The target was a cobalamin biosynthesis protein from unclassified *Bartonella*, and the sequence may be one domain of it: MMCDIIKKKYCLAVGASSKANNIDAVKELQQALDGLEIQFSFIATLDKFRHSVWLPYLESYFAVPIFLLPISSLQKHQPHIEKPSMKVFQETGYYGIAEALALAAFDGNAKLIVPKTVCCGFTYAIACENF
The starting binder was a nanobody, numbered sequentially along the chain: QVQLQESGGGLVQPGGSLRLSCAASGFTVERSAMGWFRQAPGKEREFVAASYGFRPRTNYADSVKGRFTISTDNAKNTVYLQMNSLNSGDTAVYYCAAELGIFKPDFEEEDVDYWGQGTQVTVSS

Predicted complex (target, then binder):
Amino acid sequence: MMCDIIKKKYCLAVGASSKANNIDAVKELQQALDGLEIQFSFIATLDKFRHSVWLPYLESYFAVPIFLLPISSLQKHQPHIEKPSMKVFQETGYYGIAEALALAAFDGNAKLIVPKTVCCGFTYAIACENF
Amino acid sequence: QVQLQESGGGLVQPGGSLRLSCAASGFTVERSAMGWFRQAPGKEREFVAASYGFRPRTNYADSVKGRFTISTDNAKNTVYLQMNSLNSGDTAVYYCAAELGIFKPDFEEEDVDYWGQGTQVTVSS
Repeated sequence: MMCDIIKKKYCLAVGASSKANNIDAVKELQQALDGLEIQFSFIATLDKFRHSVWLPYLESYFAVPIFLLPISSLQKHQPHIEKPSMKVFQETGYYGIAEALALAAFDGNAKLIVPKTVCCGFTYAIACENF
Repeated sequence: QVQLQESGGGLVQPGGSLRLSCAASGFTVERSAMGWFRQAPGKEREFVAASYGFRPRTNYADSVKGRFTISTDNAKNTVYLQMNSLNSGDTAVYYCAAELGIFKPDFEEEDVDYWGQGTQVTVSS
């Protein structure tokens, strides 16, 4: 009952490292996520990735709206993380930015369905809107 | 080919209610950000309300919060503005606005891609 059914909205939150700079990485990400059988309502990522070469391919392959968030909006949505990534912290100053992105995309009114996962030079997390 | 067609404006007494409609064609409201702006005579156009079709968020100007409700009907590709407890300060031309493509948290006038022609709302006794 939590996040099933008709009109519940799912968000795919995506962060990237310097390794996520080619089209093949986006294809690999899409293939990995296709197995989850989740129909995303939109994708959230950081505004700083607005001009990344992979962003248009993310939009086209998933065929959903892209929602850009400023990194400042993530501060109050930082979930507890057992093992924070040092690389992500050094680049952004935040632990678990994919999970914070997913929660911030719903203004915190969401539940994490898939925690931070690393794939193909991307980090991602999935959240579903709360009731 | 994108079009926004407002309707439902008119003359209403103070304390009354009105519902504005904006029928969209050429794009899908469910995948878009939709909003309402208004412009009183001699004043700058100001934000009223916004809704994102793909996420559960609505924003309101402080002056209308609690009195106005934005909503959508995805089957009719239409966005609505329900206006209650109207007062003379609500007299304005109301414009439907749409933002397509990549989205930000705030619905800003500078990011609007398409505007309707406007519908007049007049609150007078």
Every structure and every change in binding described here was computed, not measured, so even the plausible ones are predictions only.

The first variant carried two mutations, E to D at position 30 in CDR1 and K to R at position 104 in CDR3. In the starting design, E30 had no steady contact with the target, while K104 sat near the target's R50, positive charge facing positive charge. The calculation saw essentially no change in affinity, so the starting design remained the reference. D30 still touched nothing steadily, and R104 still sat near R50. Both swaps kept the charge they replaced, which probably explains why so little happened.

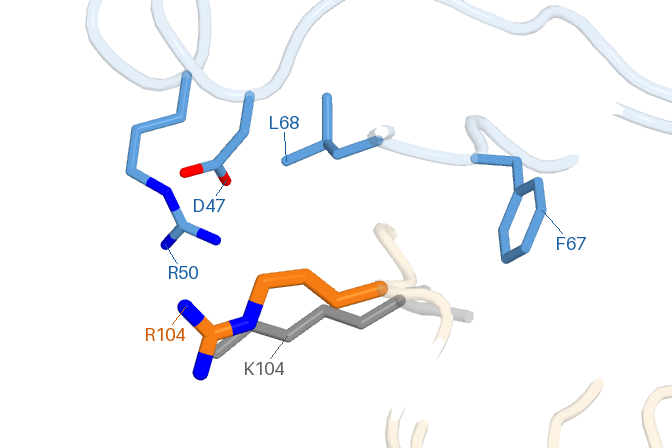
K to R at position 104, with the old side chain gray, the new one orange and the target's D47, R50, F67 and L68 in blue. Here and below, any dashes link polar atoms that lie close in one sampled model; the text goes by what most predictions agree on, which may be fewer bonds.

The next mutation was F to Y at position 54, in CDR2. F54 packed against three target residues: F42 on a strand, P65 in a loop and F67 on another strand. This variant was disfavored by the calculation, and the reference stood. The model could not settle on a dependable pose, so there are no new contacts to read. A likely reason is polarity: Y adds a hydroxyl group to a ring that had been resting on a largely nonpolar surface.

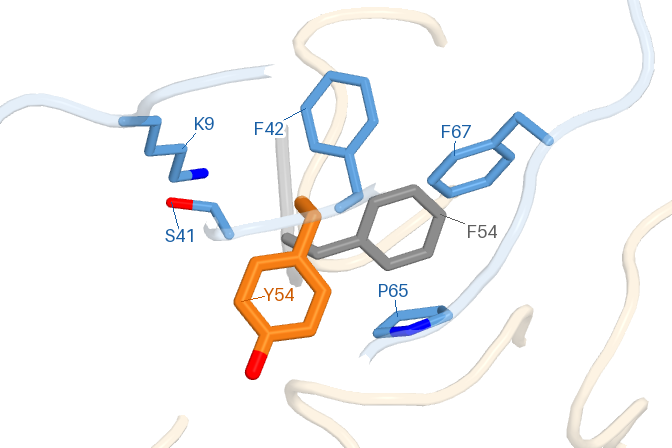
F to Y at position 54, with the target's K9, S41, F42, P65 and F67.

Two mutations then came together: R to D at position 55 in CDR2, and I to V at position 102 in CDR3. R55 was busy. It packed on the target's F42 and F67, hydrogen-bonded through its side chain to the backbone of A105, and formed a salt bridge with D107. I102 packed on I66 and L68, in the target's central strand. Together the mutations were expected to reduce affinity, and neither was kept. Again no reliable pose emerged. D55 would bring a negative charge towards the negative D107, which may have hurt, but the pair was never separated, so V102 could share the blame.

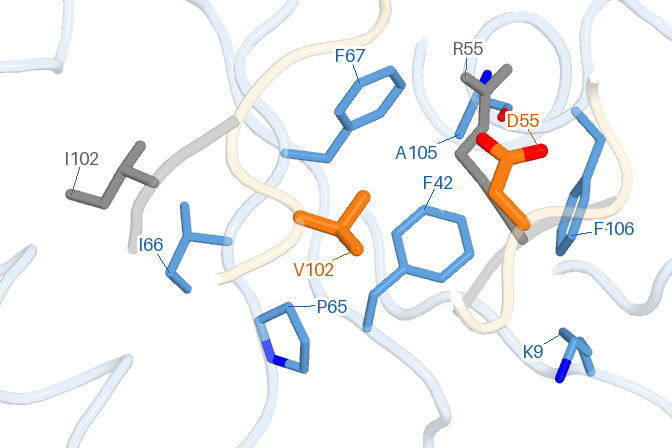
R to D at position 55 and I to V at position 102, laid onto the earlier design's pose, with the target's K9, F42, P65, I66, F67, A105 and F106.

Position 54 came up again, this time as F to I. The old ring was the same one, packed on F42, P65 and F67 of the target. This mutation was expected to enhance affinity, and I54 became part of the reference. I54 packed on S41 and F42, and its backbone hydrogen-bonded to K9. Around it, the binder's R55 gave up its salt bridge with D107 but gained packing on A105, and I102 reached E59 on a target helix. The inference is that a smaller side chain, still fully nonpolar, suits this spot better than a bulky ring.

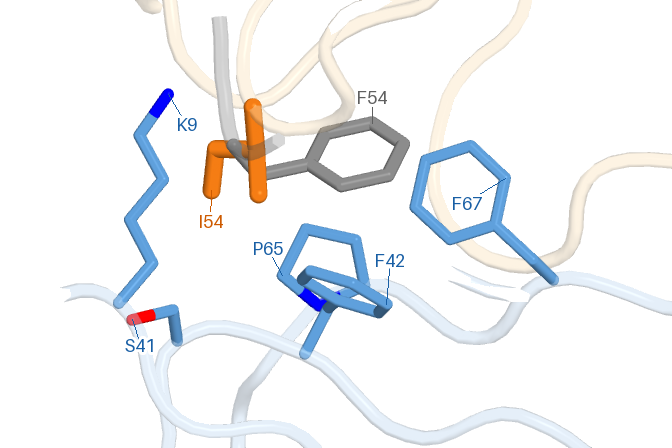
F to I at position 54, with the target's K9, S41, F42, P65 and F67.

From that reference, one variant combined R to M at position 55 with K to D at position 104. R55 now packed on F42, F67 and A105 and still hydrogen-bonded to the backbone of A105; K104 packed on R50. The calculation disfavored the pair, and the reference kept R55 and K104. No trustworthy pose came out. M55 could not have replaced the hydrogen bond from the R side chain, which is one possible cost. D104 is the more puzzling half, since a negative charge near R50 looks attractive on paper. With both changed at once, the loss cannot be assigned to either.

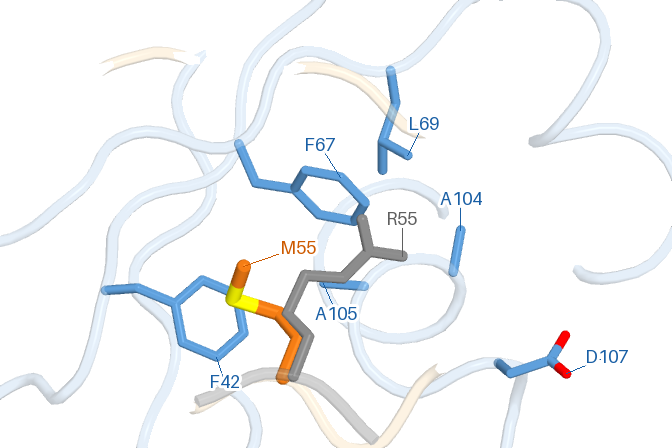
R to M at position 55, with the target's F42, F67, L69, A104, A105 and D107.

Next was F to M at position 103, in CDR3. F103 packed on the target's P65 and F67, and its backbone was hydrogen-bonded to the backbones of I66 and L68, so this stretch of the binder ran along the target's strand. The mutation was favored by the calculation, and M103 joined I54 in the reference. M103 kept every one of those contacts, although R57 lost its salt bridge with D107 nearby. Since the contact list at 103 did not change, the gain must lie in something finer; a flexible, unbranched chain may simply settle better against P65 and F67 than a rigid ring.

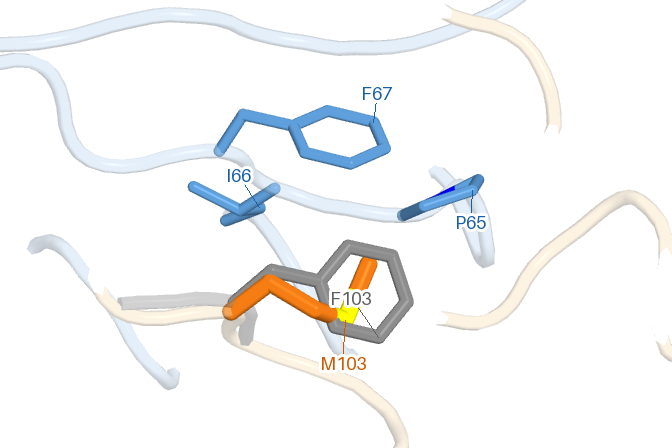
F to M at position 103, with the target's P65, I66 and F67.

The next variant changed I to Y at position 102. I102 was packing on L55, from a target helix, and on I66 and L68 from the strand. The predicted loss was large, and I102 stayed. The model found no pose it could stand behind. Y is much larger than I and carries a hydroxyl, so it probably did not fit the space that I102 occupied in this arrangement.

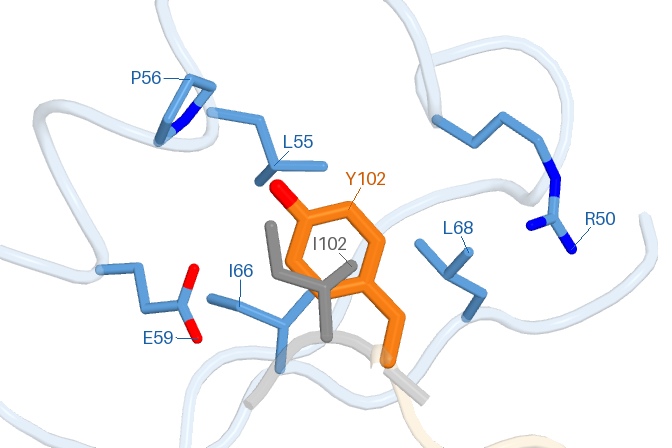
I to Y at position 102, with the target's R50, L55, P56, E59, I66 and L68.

A double mutation followed: S to A at position 32 in CDR1 and R to I at position 55. S32 had no steady contact with the target; R55 packed on F42, F67 and A105 and hydrogen-bonded to the backbone of A105. The pair was expected to reduce affinity, so the reference was unchanged. A32 still touched nothing, while I55 kept F42 and F67 but lost A105 altogether. Nearby, I54 moved its packing from F42 to P65, and the backbone hydrogen bond between the binder's G101 and the target's I66 disappeared. The lost bonds might account for the result, but two mutations were in play.

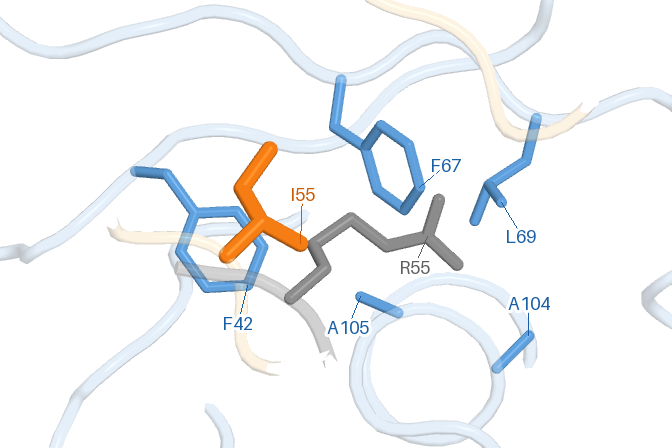
R to I at position 55, with the target's F42, F67, L69, A104 and A105.

Another pair changed M to L at position 103 and K to T at position 104. M103 held P65 and F67 and the backbone pairing with I66 and L68; K104 made only marginal contact with R50 and L68. This variant was strongly disfavored by the calculation, and both old residues stayed. No firm pose was available for either new side chain. L is nonpolar like M, and T removes a positive charge, but nothing here shows which change did the damage.

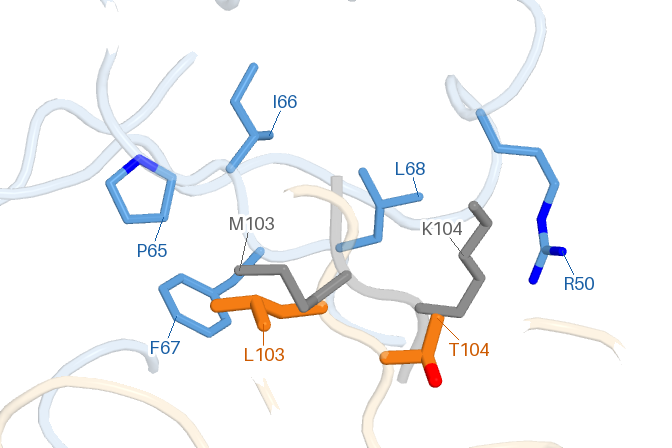
M to L at position 103 and K to T at position 104, laid onto the earlier design's pose, with the target's R50, P65, I66, F67 and L68.

The R to I mutation at position 55 was then tested alone, against the same reference as the double with A32. R55 had the same packing on F42, F67 and A105, and the same bond to the A105 backbone. On its own, the change left predicted affinity about where it was, and R55 was retained. I55 packed on F42 and F67, P56 picked up K9 and E129, and the G101 bond to I66 was lost again. Nonpolar packing probably made up for the missing hydrogen bond. The comparison also points to A32 as the costly half of the earlier pair, though its contacts do not say why.

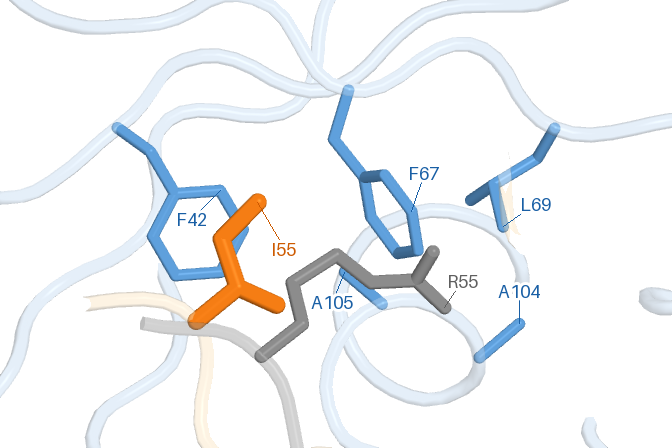
R to I at position 55, with the target's F42, F67, L69, A104 and A105.

K to T at position 104 was also tested alone. K104 was the residue making only marginal contact with R50 and L68. The calculation predicted a large loss of affinity, and K104 stayed. That makes T104 enough by itself to account for a large loss in the earlier pair, and leaves L103 unjudged. The pose was again unreliable, and the contacts do not explain the result: losing a positive charge beside the positive R50 might have been expected to help.

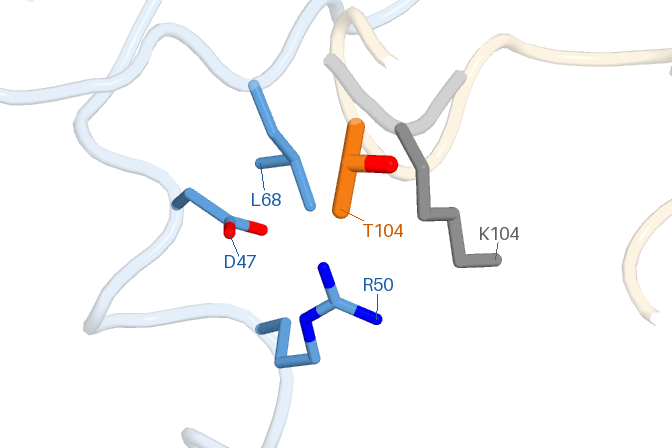
K to T at position 104, laid onto the earlier design's pose, with the target's D47, R50 and L68.

Further along CDR3, E was changed to R at position 108. E108 had no steady contact with the target. This mutation was expected to enhance affinity, and R108 entered the reference beside I54 and M103. The only new feature at the interface was R108 sitting near the target's R50, like charge near like charge. That should not help by itself, so the contacts leave this gain unexplained.

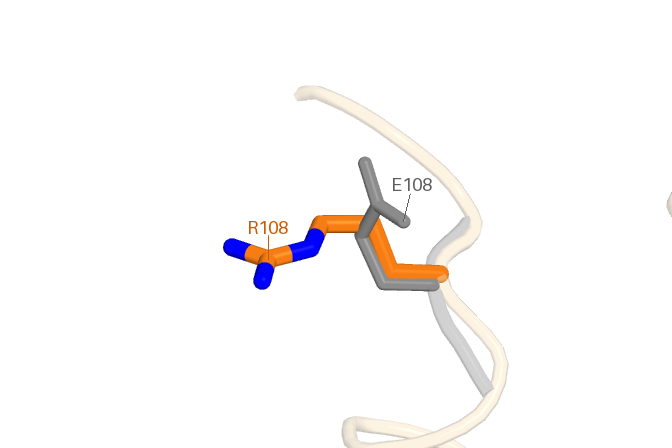
E to R at position 108, where no target residue lies close enough to be drawn.

With R108 in place, I to Y at position 102 was tried again. I102 now packed on L55, E59, I66 and L68. The variant was once more strongly disfavored, and I102 remained. As before, no dependable pose emerged. R108 had not made room for the larger, more polar side chain, if size was indeed the problem.

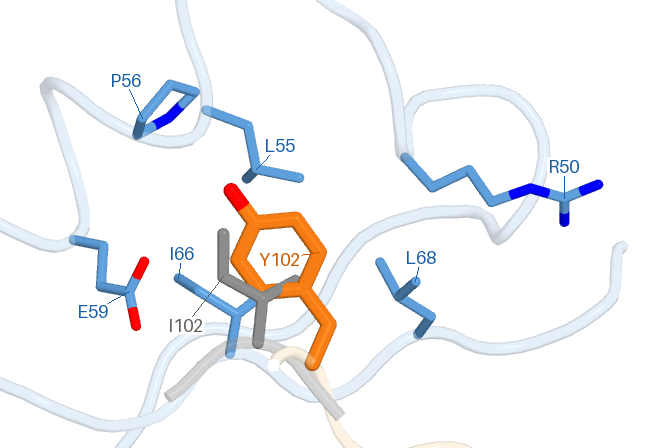
I to Y at position 102, with the target's R50, L55, P56, E59, I66 and L68.

The next mutation was P to E at position 105. P105 packed on the target's D47, L68 and P70. The calculation disfavored it, and P105 stayed. E105 packed on L69 and P70, and its backbone hydrogen-bonded to the backbone of L68, so the loss came despite an added bond. The simplest inference is that a charged side chain is poorly suited to a spot lined by L68, L69 and P70.

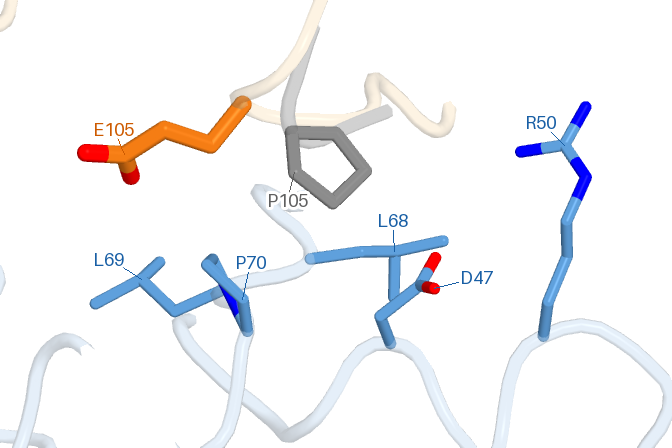
P to E at position 105, with the target's D47, R50, L68, L69 and P70.

Position 103 was then taken back from M to F. M103 packed on P65 and F67 and paired through its backbone with I66 and L68. The reversal was expected to reduce affinity, so M103 kept its place. F103 made exactly the same contacts, while R55 lost its packing on L69 and P56 lost F106. This mirrors the earlier F to M result, and fits the idea that the flexible chain settles better here than the ring.

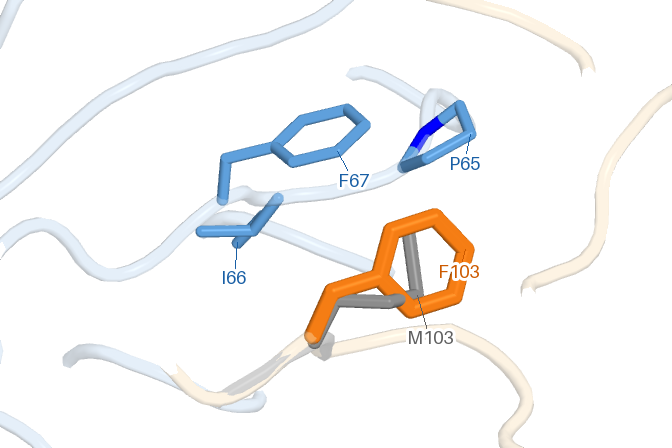
M to F at position 103, with the target's P65, I66 and F67.

The following variant joined two mutations already seen singly: R to I at position 55 and I to Y at position 102. R55 packed on F42, F67 and L69 and bonded to the A105 backbone; I102 packed on L55, E59, I66 and L68. Together they were favored by the calculation, and both entered the reference, alongside I54, M103 and R108. The binder shifted on the target. I55 packed on F42 and F67, and Y102 on R50, L55, I66 and L68. R57 gained packing on F67, while the G101 bond to I66 was lost. Y102 had failed in this same reference with R55 present, so the gain belongs to the combination. Perhaps the smaller, uncharged I55 allows a placement in which the Y102 ring fits.

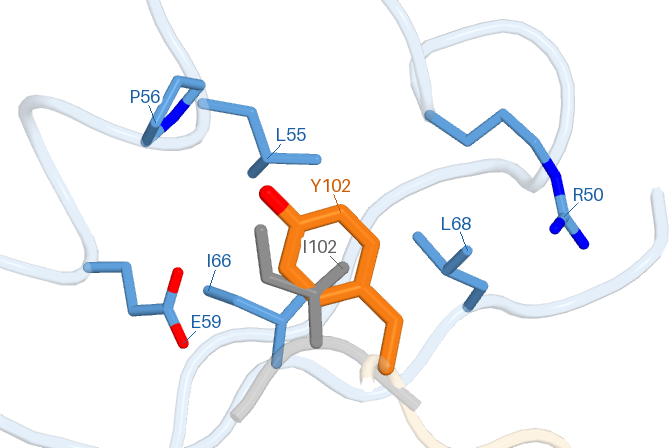
I to Y at position 102, with the target's R50, L55, P56, E59, I66 and L68.

In that new reference, position 55 was changed from I to N. I55 packed on F42 and F67. The predicted loss was large, and I55 stayed. N55 still packed on F42 and regained a side-chain hydrogen bond to the backbone of A105, but it lost F67, and P56 lost K9. A polar side chain is probably a poor substitute for I against those two aromatic residues, and one hydrogen bond did not compensate.

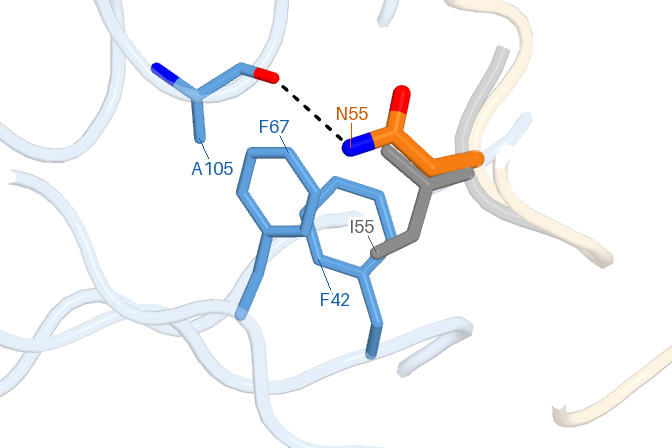
I to N at position 55, with the target's F42, F67 and A105.

The best design was therefore the one carrying I54, I55, Y102, M103 and R108, and the calculation placed it far ahead of the starting nanobody: QVQLQESGGGLVQPGGSLRLSCAASGFTVERSAMGWFRQAPGKEREFVAASYGIIPRTNYADSVKGRFTISTDNAKNTVYLQMNSLNSGDTAVYYCAAELGYMKPDFREEDVDYWGQGTQVTVSS

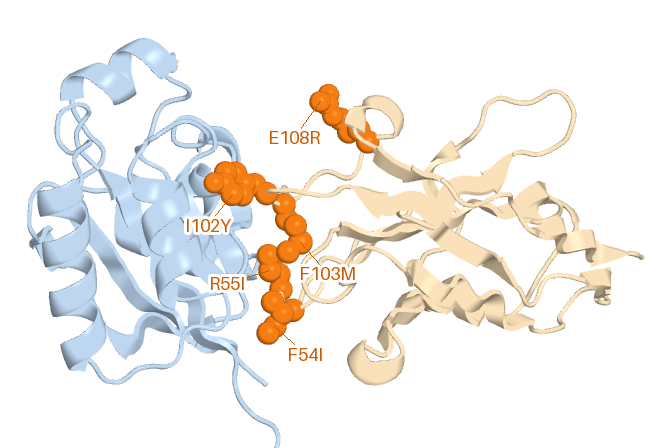
The whole final complex, with the target pale blue, the binder pale orange and the side chains that differ from the start shown as orange spheres.

So what does this target want from a binder? Its central strand, I66 to L69, offers a nonpolar surface, extended by F42, P65, P70 and L55. The predictions favor meeting it with CDR2 and CDR3 side chains that are mostly nonpolar and carefully sized.

At 54, they favor compact, nonpolar I over F, and F over Y. At 55, I works best alongside Y102. R was about equal to I in an earlier background, N was poor in the final one, and D and M did badly only in company with other changes. At 102, the partner matters: Y is favored with I55 but strongly disfavored with R55. At 103, M is preferred to F, while the backbone pairing with I66 and L68 is worth preserving. At 105, P is favored over charged E.

Position 104 is best left as K, or perhaps R. T was costly, and D fell in an unresolved pair, for reasons the contacts do not show. R at 108 is favored, also without a clear explanation, and S32 seems worth keeping.

Three binder residues were never varied, so their value is inferred from contacts alone. R31 hydrogen-bonds to the backbone of A63, P56 packs on K9, F42 and F106, and R57 packs on F67 and D107 while bonding to the backbone of A104.

The predictions warn most clearly against putting polar or charged groups on the nonpolar patch, and against judging 55 and 102 separately.